Client: My target is methionine--tRNA ligase, and my binder is a nanobody.

Target: MNFGDKMDINVKLEDFQKIDMRVGKIKEVKDIEGSKNLYHLIIDLGDKEYNSVAGIANAYKKEELIGKKVIVITNLEPRKIRGILSNCMILAAVDNDKISLLTIDKDLNVGSKIF

Starting design: QVQLQESGGGLVQAGGSLRLSCAASGSIFSRSALGWYRQAPGKEREFVAGITAVGNTNYADSVKGRFTISRDNAKNTVYLQMNSLKPEDTAVYYCAVDLLPLPFRTDWLEDDFDYWGQGTQVTVSS

The predicted pose of the binder on its target:
């Protein structure tokens, strides 16, 4: 069996280890002017607060997001979205038109590492 | 690195149809948002149509009902079917990919897109 013929879809453990993922806590949720599906999230990761822009407004109301613990990638190259410098990305599962944010099953501290 | 190549442009009479294709290199196509933009001579580049990773579509008002965007993730290709073409549709058409996974996006700002094709000319004669 030759896995390389499929454009090598396997990820090396060394490459996975490059991705820094942590438990974060959403502290603030702001609307973004001109957008009805984007939120500007302020996320506490223990060391500092991070900005994220996420297209989840059609799936989540602000009140159910504040205080929610989420899984974030902290070391993607920052990206400016609608004038906001986004320096972390929250993770979600998507099934057709449904979005479900990833969270922790048992409570752990903000900043806990994801393996 | 993602590379995009448009094809299918050309000269067509008003009322006619064209189908543009944009082939992408790379294995992450299915999780990306894809868009078509166009730029007429002397004008700023403008949004035409977009399709999200989950298949939701958006169109500029000027093309609604005439243009259809679609994607084939197995072929890493996005299409733009253009019907009932008007001289005002004359432009260079660009495809673009946004690697950020925004399943429900309705704001198709060109600054959000990470990679762009070289463009294909569409000319609609009267």
């Amino acid at each position: 069996m030759n896995f390389g013929d499929k454009m090598d879809i396997n990820v090396k453990l060394e490459d996975f280890q490059k991705i820094d993922m942590r438990v974060g806590k959403i502290k603030e949720v702001k609307d973004i002017e001109g957008s009805k599906n984007l939120y500007h999230l302020i996320i506490d990761l223990g060391d500092k607060e991070y900005n994220s822009v996420a297209g989840i407004a059609n799936a989540y109301k602000k009140e159910e997001l504040i205080g929610k613990k989420v899984i974030v990638i902290t070391n993607l190259e920052p990206r400016k979205i609608r004038g906001i410098l986004s320096n972390c990305m929250i993770l979600a599962a998507v099934d057709n038109d449904k979005i479900s944010l990833l969270t922790i099953d048992k409570d752990l501290n903000v900043g806990s590492k994801i393996f | 690195q993602v590379q995009l190549q448009e094809s299918g442009g050309g000269l067509v009479q008003a009322g006619g149809s064209l189908r543009l294709s944009c082939a992408a290199s790379g294995s992450i196509f299915s999780r990306s948002a894809l868009g078509w933009y166009r730029q007429a001579p002397g004008k700023e580049r403008e949004f035409v149509a977009g399709i999200t990773a989950v298949g939701n579509t958006n169109y500029a008002d000027s093309v609604k009902g005439r243009f259809t965007i679609s994607r084939d993730n197995a072929k890493n290709t996005v299409y733009l079917q253009m019907n009932s073409l008007k001289p005002e549709d004359t432009a260079v058409y660009y495809c673009a990919v946004d690697l950020l996974p925004l399943p429900f996006r309705t704001d198709w700002l060109e600054d959000d897109f990470d990679y762009w094709g070289q463009g294909t000319q569409v000319t609609v004669s009267s």

How does the nanobody sit?

Consultant: Mostly on its CDR3 loop. Numbering each chain sequentially, binder Leu100 through Phe104 cover a largely hydrophobic surface that includes target Leu38, Ile81, Met89 and Ile99. Binder Asp98 and Asp114 form salt bridges with target Arg79, and binder Asp107 with target Arg82. From CDR2, Val54 rests against target Val94. All structures and outcomes here are computed, and none has been checked by experiment.

Client: The first variant swaps two binder leucines, L102A and L109I. Leu102 touches target Leu38 and Ala54, and Leu109 touches target Arg82. What happens?

Consultant: The pair is predicted to boost binding, so this becomes the working design. Ile109 still meets target Arg82, but Ala102 has no stable partner, and binder Asp107 loses its hydrogen bond to target Ser35. These contacts don't explain the gain.

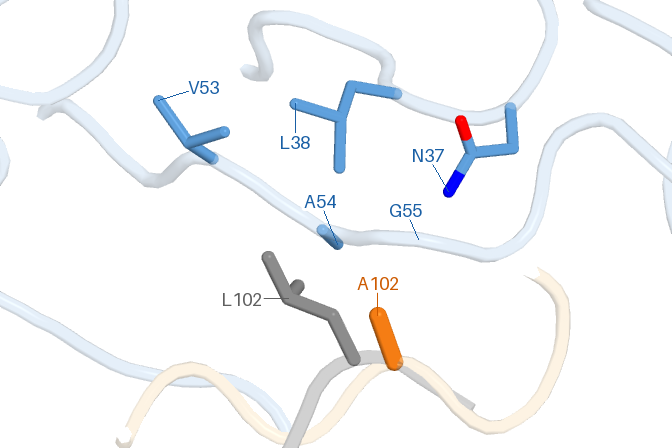
L102A near target Leu38 and Ala54, with the old side chain gray, the new one orange and target residues blue. Here and below, any dashes link polar atoms that lie close in one sampled model; the text counts only contacts that most of the models share.

Client: What about A102E with R105Q? Binder Ala102 has no lasting contact, and Arg105 only grazes target Asn37.

Consultant: They are predicted to leave binding about the same, and the working design stays. Glu102 lies against target Ala54 and hydrogen-bonds to the backbone of target Gly55, while Gln105 meets target Leu38. The pose shifts, adding contacts such as binder Phe104 with target Ala92 but losing others, such as binder Pro101 with target Met89. Gains and losses may cancel.

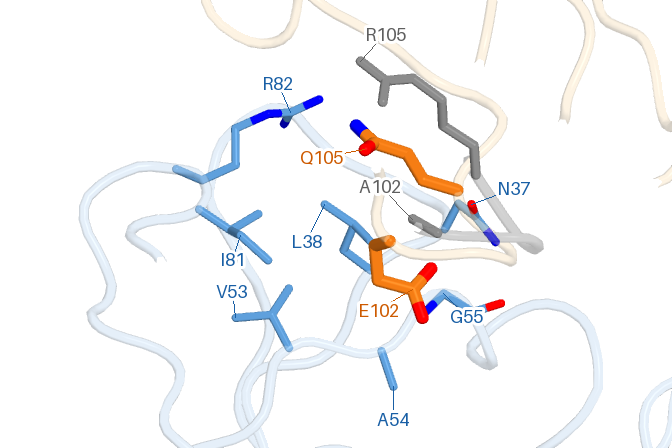
A102E and R105Q near target Leu38, Ala54 and Gly55, with the old binder laid onto the new pose.

Client: And L34V, L100R and F104G? Leu34, in CDR1, has no steady contact, and Leu100 touches target Ile81. Phe104 lies against target Asn58, Asp97 and Ile99, its backbone hydrogen-bonded to target Asn37.

Consultant: This variant is predicted to boost binding greatly and becomes the working design. Val34 makes no steady contact either. Arg100 hydrogen-bonds to the backbone of target Glu77 and lies along target Arg79, bonding to it through its own backbone. Gly104 keeps the bond to target Asn37.

The binder also resettles. Its Ala102 reaches target Val53, and its Pro103 leaves target Val94 for Met89, gaining a backbone-to-backbone hydrogen bond with target Gly55. Removing the bulky ring may let the loop seat better while arginine adds a polar anchor, but no single swap can take the credit.

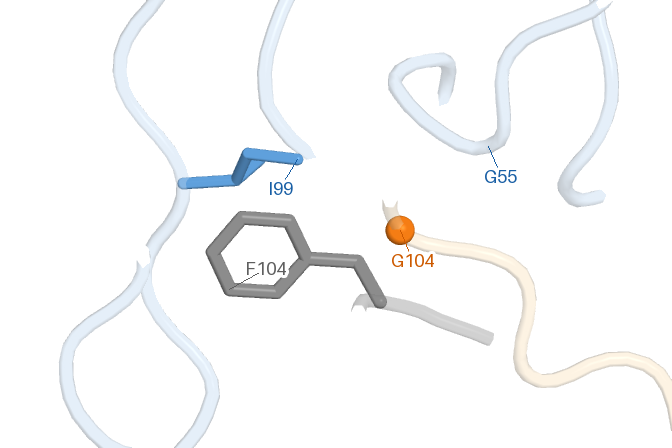
F104G beside target Gly55 and Ile99, with the old binder laid onto the new pose.

Client: How do S30L and V54L fare? Binder Ser30 has no regular partner, and Val54 sits against target Val94.

Consultant: They are predicted to be very harmful and are dropped. No reliable pose emerges, so there are no new contacts to read. The longer leucine might crowd target Val94, though either swap could be responsible.

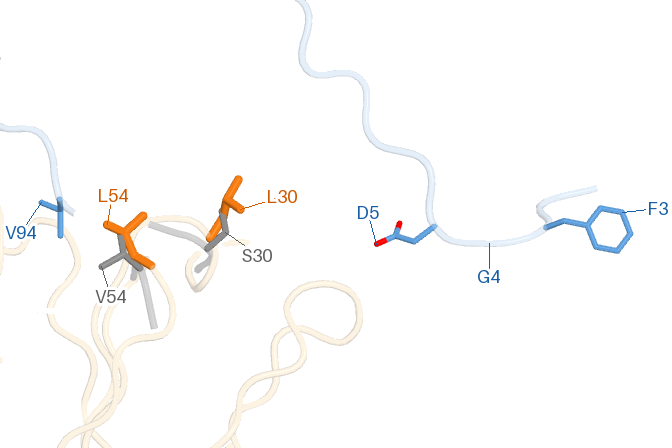
V54L and S30L, with target Phe3, Gly4, Asp5 and Val94.

Client: Consider R105Y with T106I. Arg105 now touches target Leu38 and sits near the like charge of target Arg82. Thr106 bonds through its backbone to target Asn37.

Consultant: Binding is predicted to diminish sharply, so neither is kept. The binder cannot be placed with confidence. Tyrosine would remove the charge repulsion, but two bulky, less polar side chains may suit the surroundings of target Asn37 poorly.

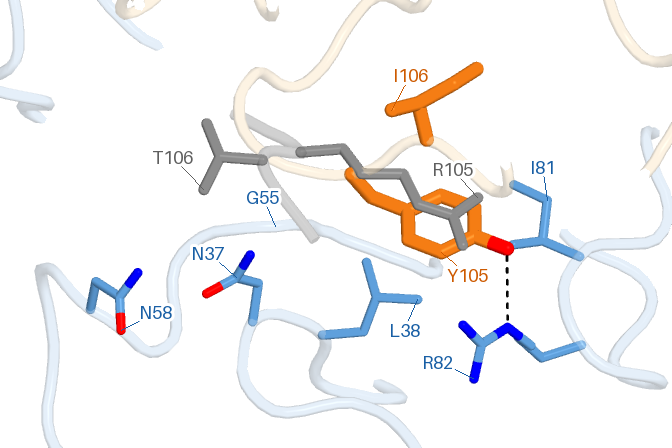
R105Y and T106I near target Asn37, Leu38 and Arg82.

Client: What of N56F and A102S? Binder Asn56 contacts target Asn96, and Ala102 contacts target Val53.

Consultant: This pair is predicted to be highly harmful, and the working design stands. With no trustworthy pose, I can only suggest mismatched chemistry: an aromatic ring against a polar amide, or a hydroxyl against a hydrophobic valine.

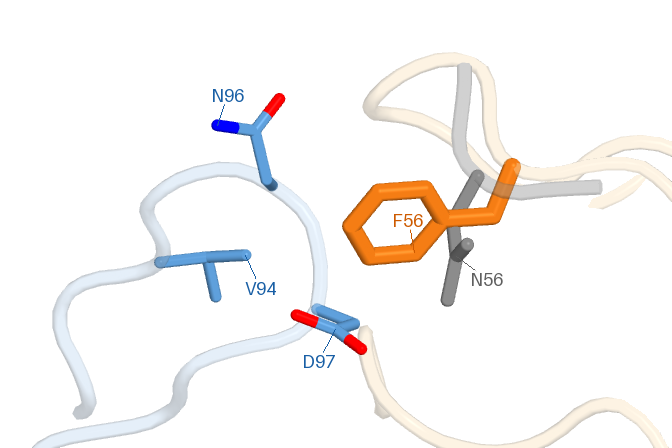
N56F beside target Val94, Asn96 and Asp97.

Client: Suppose the swaps are R31L, S32N and R100L. Binder Arg31 and Ser32 lack steady contacts, while Arg100 engages target Glu77 and Arg79.

Consultant: Together they are predicted to diminish binding greatly and are set aside. The pose is uncertain. A leucine side chain cannot hydrogen-bond to the backbone of target Glu77, which makes R100L a plausible cause, though the CDR1 swaps may contribute.

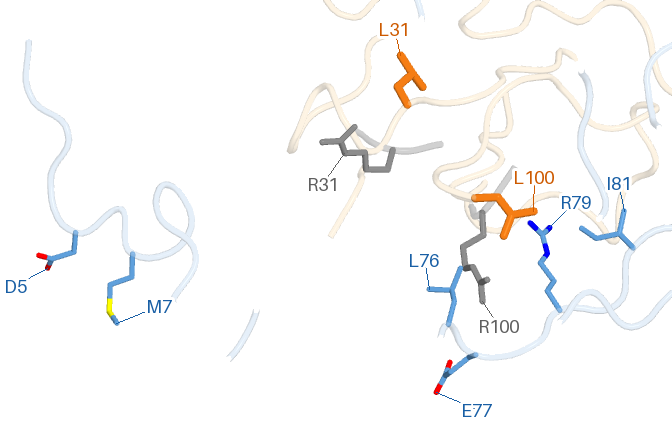
R100L and R31L, with target Asp5, Glu77 and Arg79.

Client: And G104R, R105K and I109D? Gly104 bonds through its backbone to target Asn37, Arg105 touches target Leu38, and Ile109 rests on target Ser35 and Arg82.

Consultant: The combination is predicted to be severely harmful, so it goes no further. It yields no dependable pose. Aspartate might seem a natural partner for target Arg82, but it gives up isoleucine's packing surface, and arginine may not fit where glycine sits.

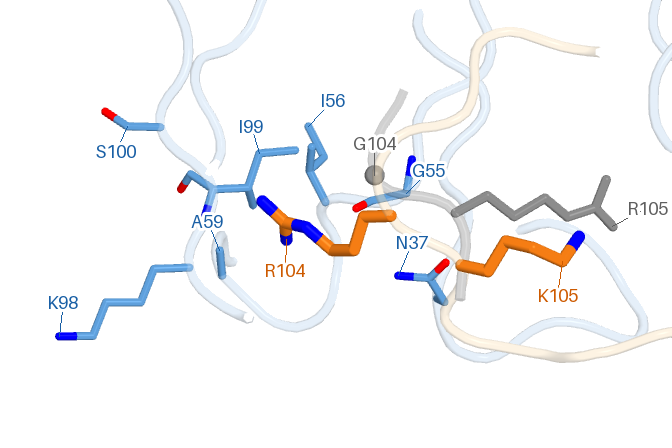
G104R and R105K near target Asn37, Gly55 and Ile99, with the variant laid onto the earlier design's pose.

Client: What do S30R and D107M do? Binder Ser30 has no steady partner, while Asp107 touches and hydrogen-bonds to target Ser35.

Consultant: They are predicted to diminish binding steeply and are not adopted. The binder's placement is unresolved. Methionine is a poor substitute for a carboxylate as a hydrogen-bond acceptor, which could explain the loss, but S30R cannot be cleared.

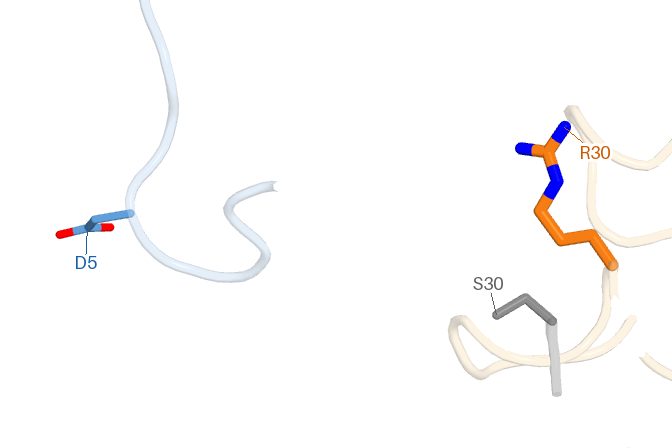
S30R beside target Asp5.

Client: How about R31S, A53P and R100L? Binder Arg31 and Ala53 have no consistent contacts, and Arg100 hydrogen-bonds to target Glu77 and Arg79.

Consultant: These are predicted to be very harmful, leaving the working design unchanged. Again no convincing pose appears. A second loss involving R100L strengthens the suspicion that the arginine matters, although proline could also distort CDR2.

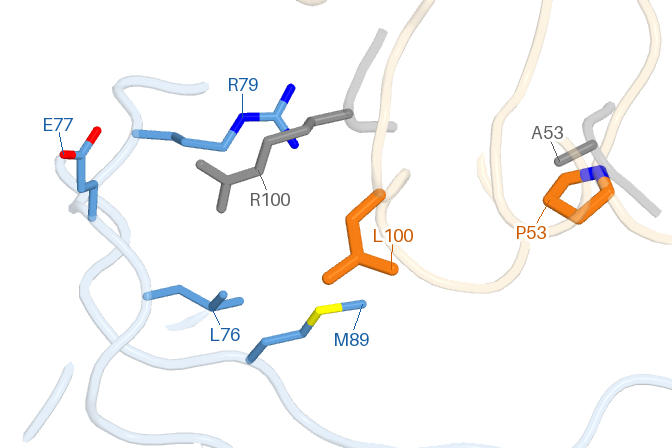
R100L and A53P, with target Leu76, Glu77, Arg79 and Met89.

Client: And N56R with G104S? Binder Asn56 lies against target Asn96, and Gly104 has its backbone bond to target Asn37.

Consultant: Predicted binding diminishes greatly, and both swaps are discarded. There is no credible pose to inspect. Even serine may be too large at position 104, or the loop may need glycine's backbone freedom, but N56R clouds that reading.

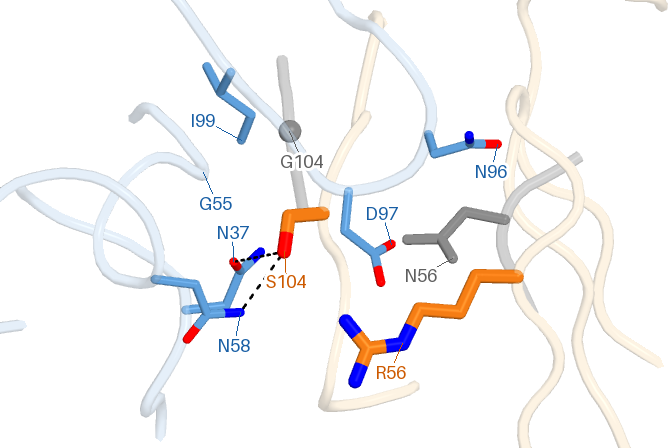
G104S and N56R near target Asn37, Gly55 and Asn96.

Client: What about A102E and R105Q on the present working design? Ala102 touches target Val53, and Arg105 touches target Leu38, close to target Arg82.

Consultant: This time they are predicted to be helpful, and the variant becomes the working design. Glu102 lies against target Val53 and Ile81 and forms a salt bridge with target Arg79, which loses its bridge to binder Asp114. Gln105 keeps the contact with target Leu38 without placing a positive charge near target Arg82. Binder Arg100 also gains target Met89, binder Pro103 gains target Ile90, and binder Asp107 bonds to the backbone of target Lys36.

The same swaps make no clear difference in the earlier background. The intervening pose shift probably lets the glutamate reach target Arg79, so a neutral swap can deserve another look once a loop moves.

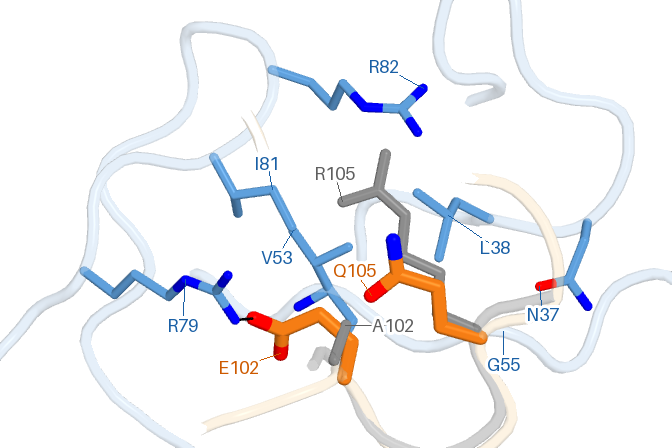
A102E and R105Q among target Leu38, Val53, Arg79, Ile81 and Arg82.

Client: Take N56T, E110P and D111E. Binder Asn56 now hydrogen-bonds to the backbone of target Asn96, while binder Glu110 and Asp111 have no steady contacts.

Consultant: They are predicted to be harmless but bring no gain, so the working design stays. Thr56 only brushes target Asn96, and the other two remain unengaged. That hydrogen bond seems to contribute little.

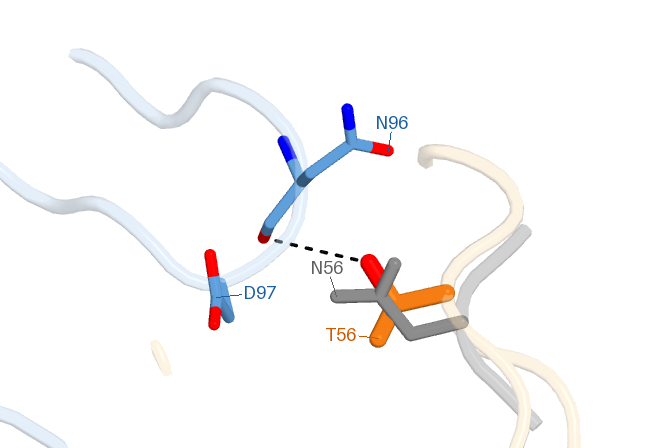
N56T beside target Asn96 and Asp97.

Client: And R31L, N56T and E110P? Of the old residues, only Asn56 has a steady contact, its bond to target Asn96.

Consultant: Binding is predicted to hold about level, and the swaps are not carried forward. Thr56 skims target Asn96 and Asp97. Binder Leu31 and Pro110 find no stable partners, which may be why such different side chains are tolerated.

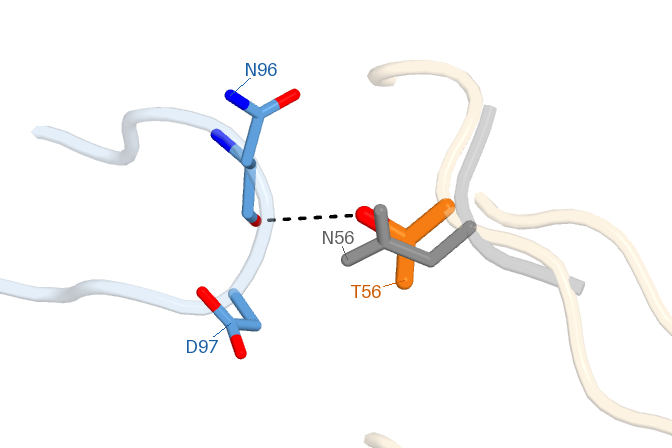
N56T with target Asn96 and Asp97.

Client: What about just R31L and N56T, replacing the unengaged Arg31 and the Asn56 that bonds to target Asn96?

Consultant: The pair is predicted to be neutral, so the working design remains. Leu31 has no steady contact, and Thr56 hardly reaches target Asn96. Including E110P apparently matters little. Tolerance of R31L also points toward R100L or S32N in the earlier loss, though the background differs.

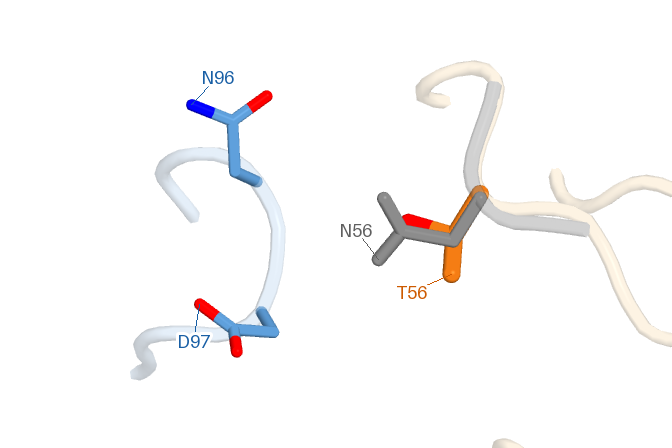
N56T next to target Asn96 and Asp97.

Client: How do R31V, R100V and Q105H fare? Binder Arg31 has no steady partner. Arg100 lies against target Leu76, Arg79 and Met89, with hydrogen bonds to target Glu77 and Arg79, and Gln105 touches target Leu38.

Consultant: They are predicted to be strongly harmful and are rejected. No pose is reliable. Valine lacks arginine's reach and side-chain hydrogen bonds, a likely reason given the other losses at position 100, but His105 may share the blame.

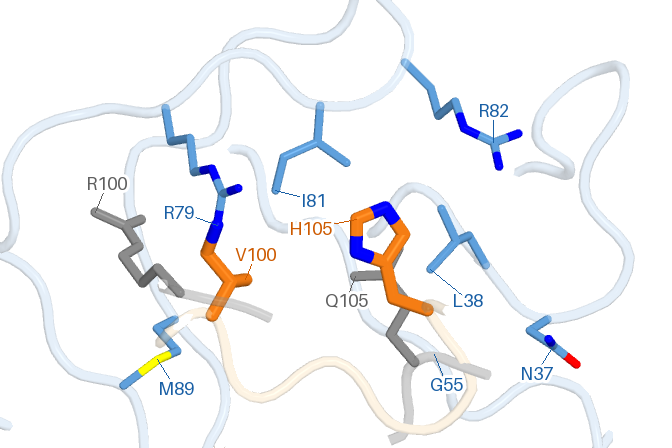
R100V and Q105H near target Leu38, Arg79 and Met89.

Client: And S30D with G104T? Binder Ser30 lightly touches target Asp5, and Gly104 bonds through its backbone to target Asn37.

Consultant: This variant is predicted to diminish binding greatly and is not kept. Asp30 has no stable contact. Thr104 presses against target Gly55 and Ile99 and hydrogen-bonds to that glycine's backbone, but the pose shifts. Binder Arg100 loses its packing against target Leu76 and Arg79 and its bond to target Glu77. A side chain at 104 may win local contacts while levering away a more valuable anchor, although repulsion between binder Asp30 and target Asp5 is also possible.

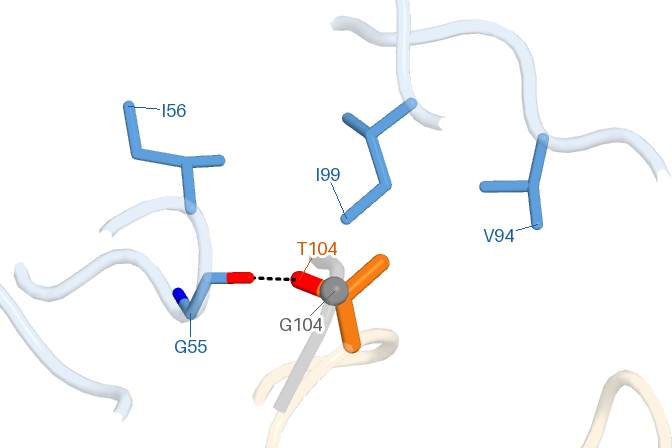
G104T among target Gly55, Ile56, Val94 and Ile99.

Client: Which design is best overall?

Consultant: The one carrying L34V, L100R, L102E, F104G, R105Q and L109I. It is predicted to bind far better than the start, with moderate confidence in the modelled interface.

Final design: QVQLQESGGGLVQAGGSLRLSCAASGSIFSRSAVGWYRQAPGKEREFVAGITAVGNTNYADSVKGRFTISRDNAKNTVYLQMNSLKPEDTAVYYCAVDLRPEPGQTDWIEDDFDYWGQGTQVTVSS

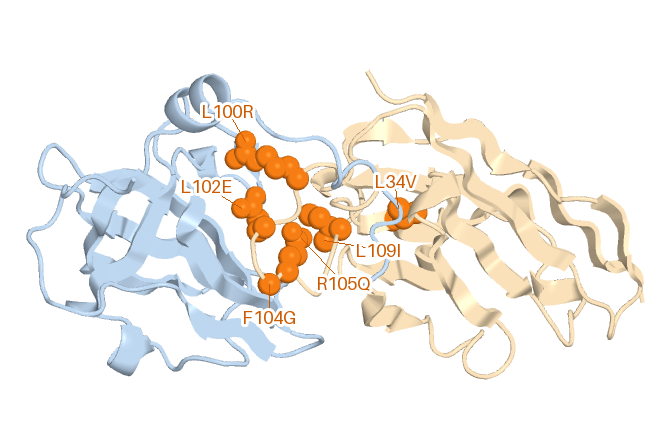
The final complex, with the target pale blue, the binder pale orange and side chains that differ from the start as orange spheres.

Client: So what does this target want from a binder?

Consultant: The predictions favor a closely seated CDR3 with acidic partners for the target's arginines: binder Asp98 and Glu102 for target Arg79, and binder Asp107 and Asp112 for target Arg82. They favor a long hydrogen-bond donor, arginine, at 100, proline at 103 against target Met89 and Ile90, and glycine at 104. Neutral Gln105 suits target Leu38, polar Thr106 suits target Asn37, and Ile109 rests on target Arg82, with compact Val54 adding support at target Val94.

They argue against aliphatic replacements at 100, any side chain at 104 in this pose, and larger hydrophobic residues at 54, 56 or 105 to 107. Each warning comes from combined swaps, so treat it as an inference. Binder positions 31, 110 and 111 appear more forgiving, as does threonine at 56, but those swaps offer no predicted gain.